Antibody Fv design against a Vibrio antirestriction protein

The target was an antirestriction protein from Vibrio, possibly a single domain of it, with the sequence: MIVPSKDRLDFLPSMCGTKKSNFNLFEANLYRLAENKITGYSGSYWEFCKHETSIGTAYWLYPNLGDVELTQADNWFHEVVKDETAGIALSLMMLNLFIWYWHDKQDSELQRHYQNRYDALREYALTRSDADTIFRFLD

The starting Fv, with its heavy chain (HC) and light chain (LC) each numbered sequentially, was: VH: EVQLVESGGGLVQPGGSLRLSCAASGFTVSSYPMHWVRQAPGKGLEWVAATDPKDDETTYADSVKGRFTISADTSKNTAYLQMNSLRAEDTAVYYCARNKGYSGTAMAYWGQGTLVTVSS VL: DIQMTQSPSSLSASVGDRVTITCRASQSSVIGVAWYQQKPGKAPKLLIYSIDRLQSGVPSRFSGSRSGTDFTLTISSLQPEDFATYYCQQNTLPLTFGQGTKVEIK

This is the structural model for those sequences.
Amino acid sequence: MIVPSKDRLDFLPSMCGTKKSNFNLFEANLYRLAENKITGYSGSYWEFCKHETSIGTAYWLYPNLGDVELTQADNWFHEVVKDETAGIALSLMMLNLFIWYWHDKQDSELQRHYQNRYDALREYALTRSDADTIFRFLD
Amino acid sequence: EVQLVESGGGLVQPGGSLRLSCAASGFTVSSYPMHWVRQAPGKGLEWVAATDPKDDETTYADSVKGRFTISADTSKNTAYLQMNSLRAEDTAVYYCARNKGYSGTAMAYWGQGTLVTVSS
Amino acid sequence: DIQMTQSPSSLSASVGDRVTITCRASQSSVIGVAWYQQKPGKAPKLLIYSIDRLQSGVPSRFSGSRSGTDFTLTISSLQPEDFATYYCQQNTLPLTFGQGTKVEIK
């Protein structure tokens, strides 16, 4: 479900925790990841999305670009996909990187937080019709 | 039915060369990434090389880079591993494997392997 | 190269036991693993891909999971045919395997 305009300010605190430096870091690195993985990316409006799962709320973002060329050289992924498909894949990749980041900082509370967000989004992604595409990107 | 049959293994002296073949059936070799994986006697699995058929891109383990060349011949539906400057530590069973899908790196189909022995 | 540190190197267990094998990734670029079973004299067989997705034809007693930087293969109720060596494989080129875990049935 796309988050309404009136609720967008609460989205990153809900996904990443309320500390401003933490969710700003997440957002900035997600956009850098998009520059790397989406061919020709030069900025976009991003939709903020959530969905309830049995193990928590799944949160993801996607660039409002329509179809995009998504690449992962490290596993031969190179396909044109829907923007939301790319967004879920990049959000999962970003959540994974933040599990590692807070592991390396020895902050077990933040590591667990991002683990929980990762697990919820992964659970949701497995139920989608584009699940195969998402996991071929991450695989 | 997907099948992979390796051939071309044997005894070779250090510094020698050998070409391994992987004959594929049940799919077109140009459609999927192909891998070579080796296993020294009594040891674990070691990934050696892969080729992406879409762009003919190749990737190698550091231990073989510059000495080994992976390729594929679509007309013969066969992948190859050219091994040059062979060393004793290259002694292993060499498996050919096909990627599960067009992308990702899991290897769902394997041949039974061909033994390469590098010995004086 | 990314290192996958697999443990234990060997274990013995009884039929019906729950068995757990762990691989720890050395770098953040690892976002998924595959698990393989290999019996003596045979080629490896893919069990699990993408952390927890079961390959077609693999019994449901096999499962995969992730916690932090650790990836786990679990056999919920060990069977006699599960005697084998198990390898994890990280998903980023150039690929690497864990060192292997030999599972022996008592």

All structures and binding changes described here were predicted by computer, and none was measured.

The first round paired HC P33F with LC S50D. The proline in CDR-H1 had rested against target W76, and the serine in CDR-L2 had hydrogen-bonded to target R122. Predicted binding was greatly reduced, and the starting design remained the incumbent. The variant could not be placed reliably on the target, so the loss could not be traced to either mutation.

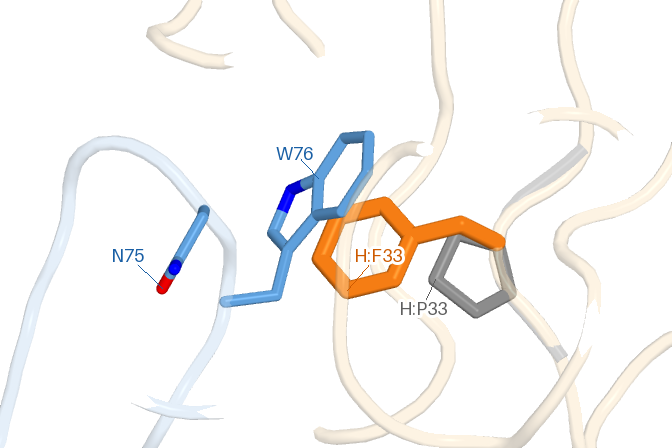
HC P33F, laid onto the earlier design's pose near target N75 and W76, with the old side chain gray, the new one orange and target residues blue. Here and below, any dashes link polar atoms that lie close in one sampled model; a bond that most other predictions lack is treated as absent in the text.

Round two combined HC S103Y and T105A in CDR-H3. S103 had touched target F77 and hydrogen-bonded to R136, while T105 had lain against target N75 and W76. The pair scored far below the incumbent. Again no dependable binding mode emerged, although adding a bulky ring while trimming a nearby contact could plausibly have spoiled the loop's fit.

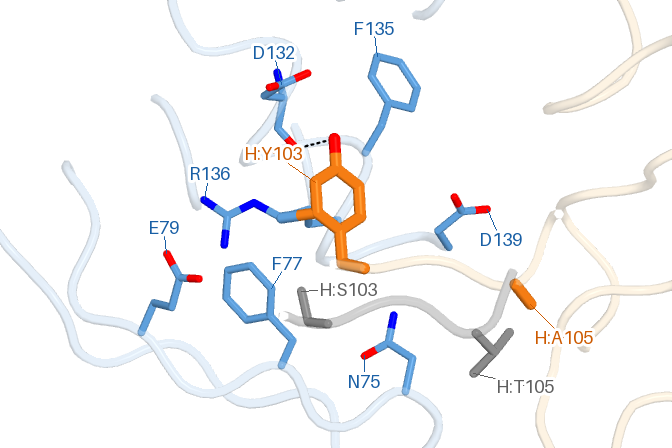
HC S103Y and T105A, with target N75, F77, R136 and neighboring residues.

Round three made the single mutation LC D52T, replacing a CDR-L2 aspartate that had formed a salt bridge with target R122. This variant was a better predicted binder and became the incumbent. The threonine held R122 through a hydrogen bond instead. A neutral hydroxyl group is easier to strip of water than a carboxylate, which may have made up for the lost charge pair.

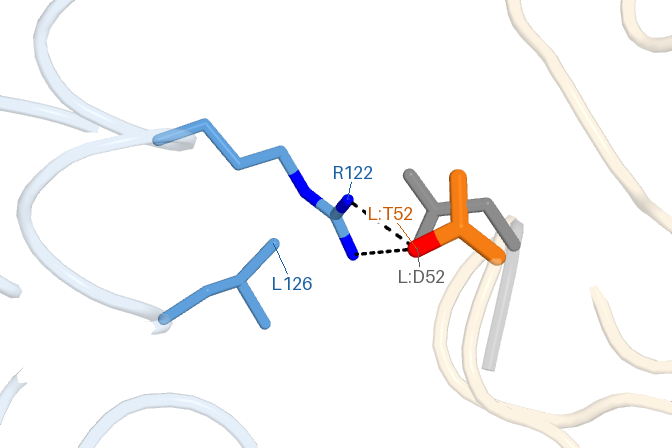
LC D52T, with target R122 and L126.

In round four, LC S50Q was joined by LC I51V. The backbone of S50 had hydrogen-bonded to target R122, and I51 had only grazed target Y118 and R122. Predicted binding was reduced. The glutamine kept the backbone bond, added one to the backbone of target F135 and lay against F135 and D139, while the valine brushed R122 alone. These added contacts did not explain the decline, and either mutation could have caused it.

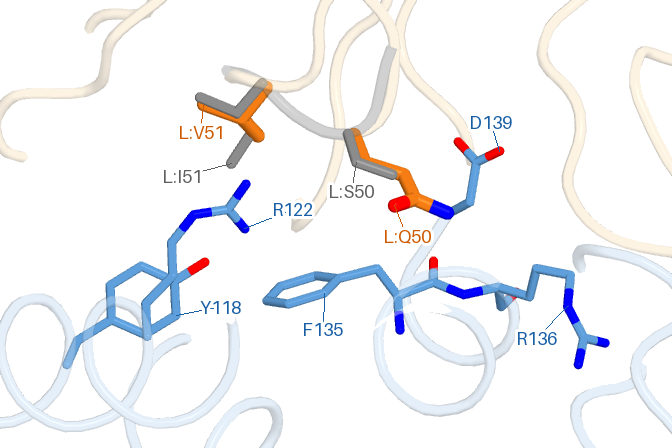
LC S50Q and I51V, with target Y118, R122, F135, R136 and D139.

Round five introduced HC Y102F and A106S at CDR-H3 positions that had made faint contact with target W76 and D139, respectively. The variant scored below the incumbent. The phenylalanine stayed marginal, and the serine gained a hydrogen bond to D139. Nothing in these contacts accounted for the result, a reminder that a new hydrogen bond need not improve a design.

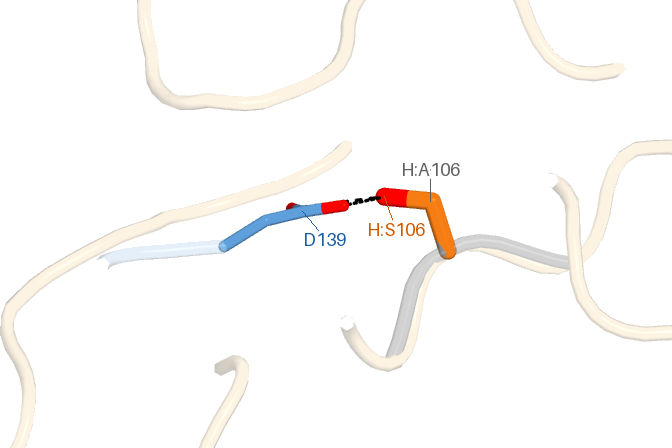
HC A106S, with target D139.

Round six tested LC L93F in CDR-L3. The leucine had nestled against target D74 and W76 and shared a backbone-to-backbone hydrogen bond with D74. The mutation was predicted to be very harmful. The phenylalanine still touched both residues, but the backbone bond disappeared, as did the contact between LC T92 and D74. The larger ring had probably pushed the two loops out of alignment.

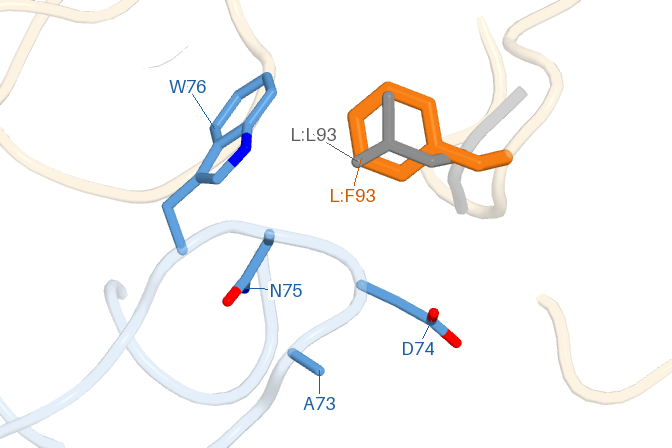
LC L93F, with target A73, D74, N75 and W76.

Round seven brought together HC P33K and LC I31F. The proline had sat against target W76, and the CDR-L1 isoleucine against target M93, N96 and L138. The result was a much poorer predicted binder. The lysine still reached W76, but HC D52 no longer did. The phenylalanine kept M93 and L138, left N96 and extended to target Q72 and N75. Either larger side chain may have disturbed a close fit.

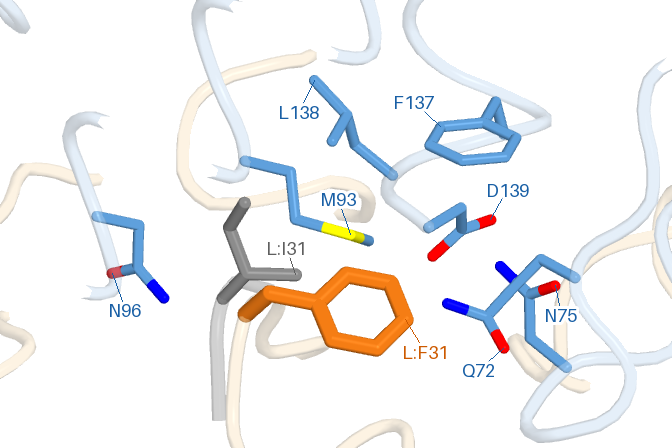
LC I31F, with target Q72, N75, M93, N96, L138 and neighboring residues.

The mutation in round eight was HC G104S, at a CDR-H3 glycine whose backbone had hydrogen-bonded to that of target N75. Predicted binding was sharply reduced. The serine lost that bond and formed one with target D139, while HC Y102 settled against W76 and HC S103 bonded to R136. Glycine fits tight spaces and adopts backbone angles that other residues resist, so even a small side chain may have strained this loop.

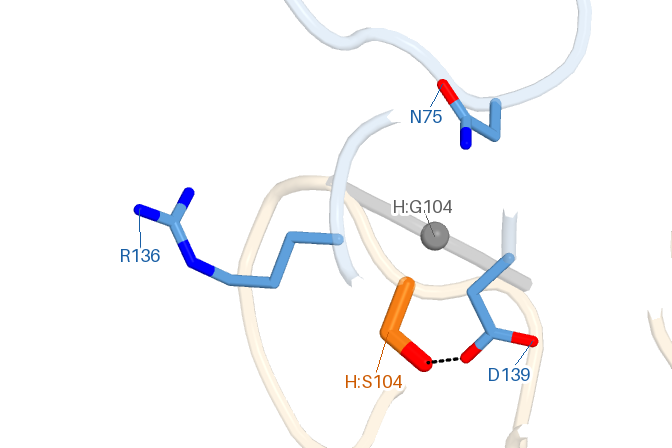
HC G104S, with target N75, R136 and D139.

Round nine tried HC H35A, removing a CDR-H1 histidine ring that had pressed against target W76. This was predicted to be harmful. The alanine made no lasting contact with the target, and probably left a gap beside the tryptophan.

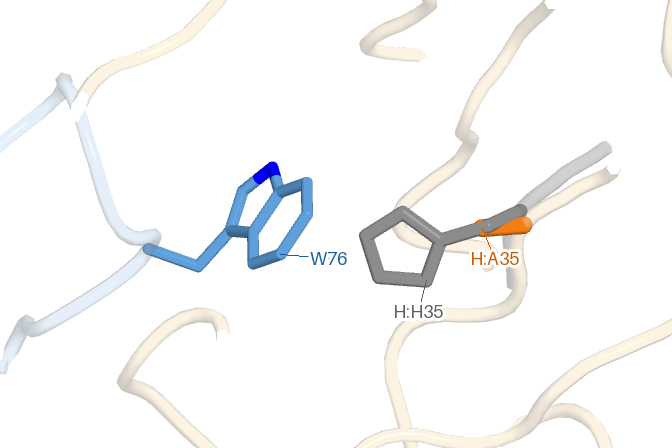
HC H35A, with target W76.

Round ten coupled HC N99D with LC L93P. The CDR-H3 asparagine had only skimmed target W76, whereas the leucine had touched D74 and W76 and bonded to the D74 backbone. The variant scored far below the incumbent, and no trustworthy complex was obtained. Proline lacks a backbone NH and restricts loop shape, so it may have broken the pairing with D74, but the new charge at HC 99 could also have contributed.

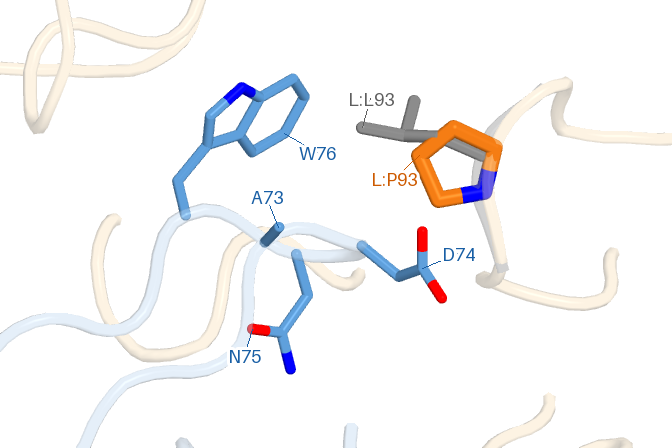
LC L93P, laid onto the earlier design's pose near target A73, D74, N75 and W76.

Round eleven used HC G104W, again replacing the glycine that had paired with the backbone of target N75. It was a poorer predicted binder, though the drop was smaller than with serine. The tryptophan gave up the N75 bond and spread across target D132, F135, R136 and D139, and its CDR-H3 neighbors gained contacts too. Meanwhile, LC N91 lost its bond to the target L138 backbone and LC T92 left D74. The ring's broad contact may have partly repaid the cost of rearranging the interface.

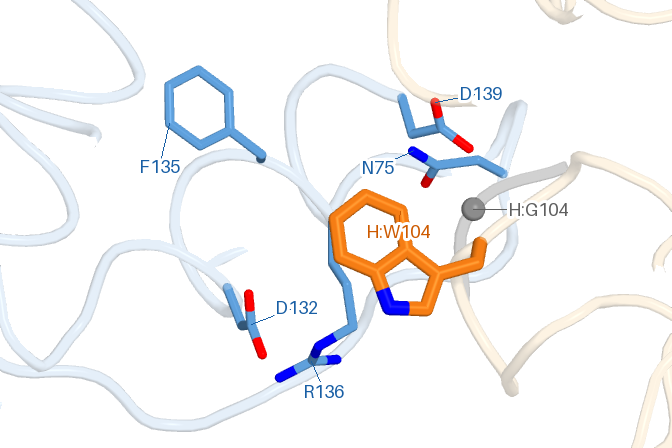
HC G104W, with target N75, D132, F135, R136 and D139.

Round twelve combined HC Y102S with LC N91V. The tyrosine had been at the fringe of target W76, and the CDR-L3 asparagine had touched target D139 and hydrogen-bonded to the L138 backbone. Predicted binding was improved, and both mutations entered the incumbent. The serine remained peripheral, and the valine stayed against D139 without the hydrogen bond. HC T105 gained contact with W76, while LC I31 lost it with N96. Shedding the tyrosine's bulk or the asparagine's polarity may have helped the loops settle, but neither was tested alone.

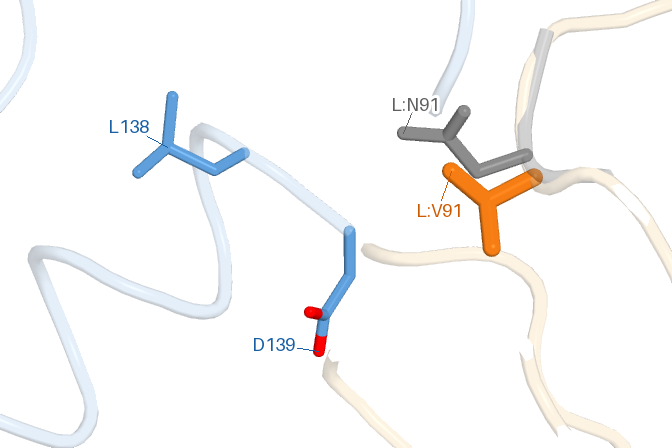
LC N91V, with target L138 and D139.

In round thirteen, HC G104S was paired with LC S28N. The glycine had bonded to the target N75 backbone, and the CDR-L1 serine had leaned on target W100. The combination was predicted to be very harmful. This time HC S104 kept the N75 bond and touched D139, and LC N28 stayed on W100. HC S103 gained a bond to R136 and LC V30 one to W100, but LC R53 lost its salt bridge with target D132. Given round eight, G104S was the likelier cause, which suggested that the glycine mattered for more than its hydrogen bond.

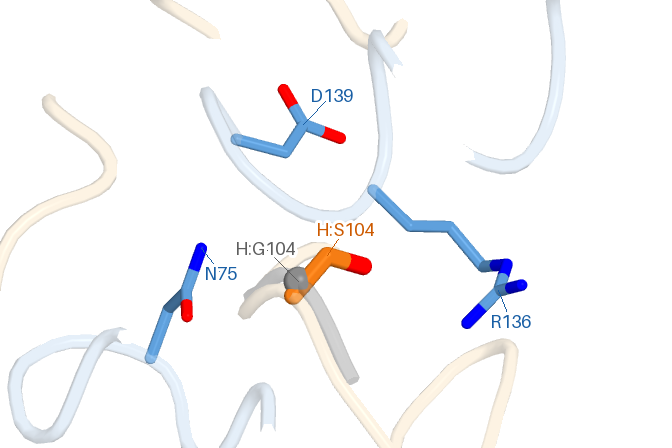
HC G104S, with target N75, R136 and D139.

Round fourteen made two CDR-L1 mutations, LC S28G and G32S. S28 had rested on target W100, and G32 had had no consistent target contact. The variant scored above the incumbent and replaced it. G28 only brushed W100, but the LC V30 backbone hydrogen-bonded to that tryptophan, LC I31 regained N96, and S32 hydrogen-bonded to target D139. A more flexible loop, the new hydroxyl group or both may have been responsible.

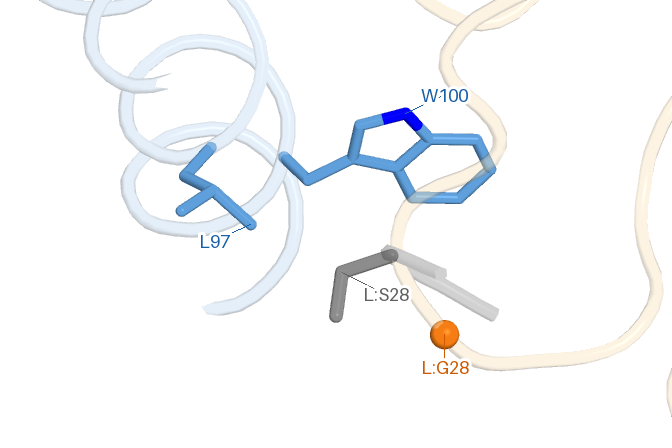
LC S28G, with target L97 and W100.

The best design carried HC Y102S and LC S28G, G32S, D52T and N91V. It was a far better predicted binder than the start, with a confidently modelled interface, and its sequence was: VH: EVQLVESGGGLVQPGGSLRLSCAASGFTVSSYPMHWVRQAPGKGLEWVAATDPKDDETTYADSVKGRFTISADTSKNTAYLQMNSLRAEDTAVYYCARNKGSSGTAMAYWGQGTLVTVSS VL: DIQMTQSPSSLSASVGDRVTITCRASQGSVISVAWYQQKPGKAPKLLIYSITRLQSGVPSRFSGSRSGTDFTLTISSLQPEDFATYYCQQVTLPLTFGQGTKVEIK

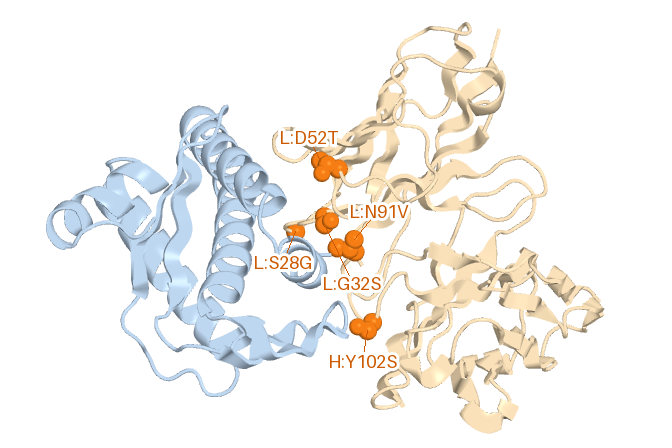
The whole final complex, with the target pale blue, the binder pale orange and the side chains that differ from the start as orange spheres.

Overall, the predictions favored a close enclosure of target W76 by HC P33, H35, A50, D52 and T105 and LC L93. Beside it, target D74 and N75 paired with the backbones of LC L93 and HC G104, where leucine and glycine outperformed every replacement tried. On the target's helices, aliphatic LC I31 covered M93, N96 and L138, while CDR-L1 and LC framework T69 lay against W100. Polar partners completed the site: LC R66 for target N96, the LC G68 backbone for Q115, and LC R53 for D132. Target R122 was better served by threonine than by aspartate at LC 52, and target D139 ended up with small neutral partners in LC S32, S50 and V91.

The predictions argued against adding a side chain at HC 104, enlarging LC 93 or trimming HC H35. Larger residues at HC 33, HC 103 and LC 31 also fared badly, though only alongside other mutations. Extra contacts alone were a poor guide, and the favored mutations were small, uncharged residues that left the backbone pairing with target D74 and N75 intact.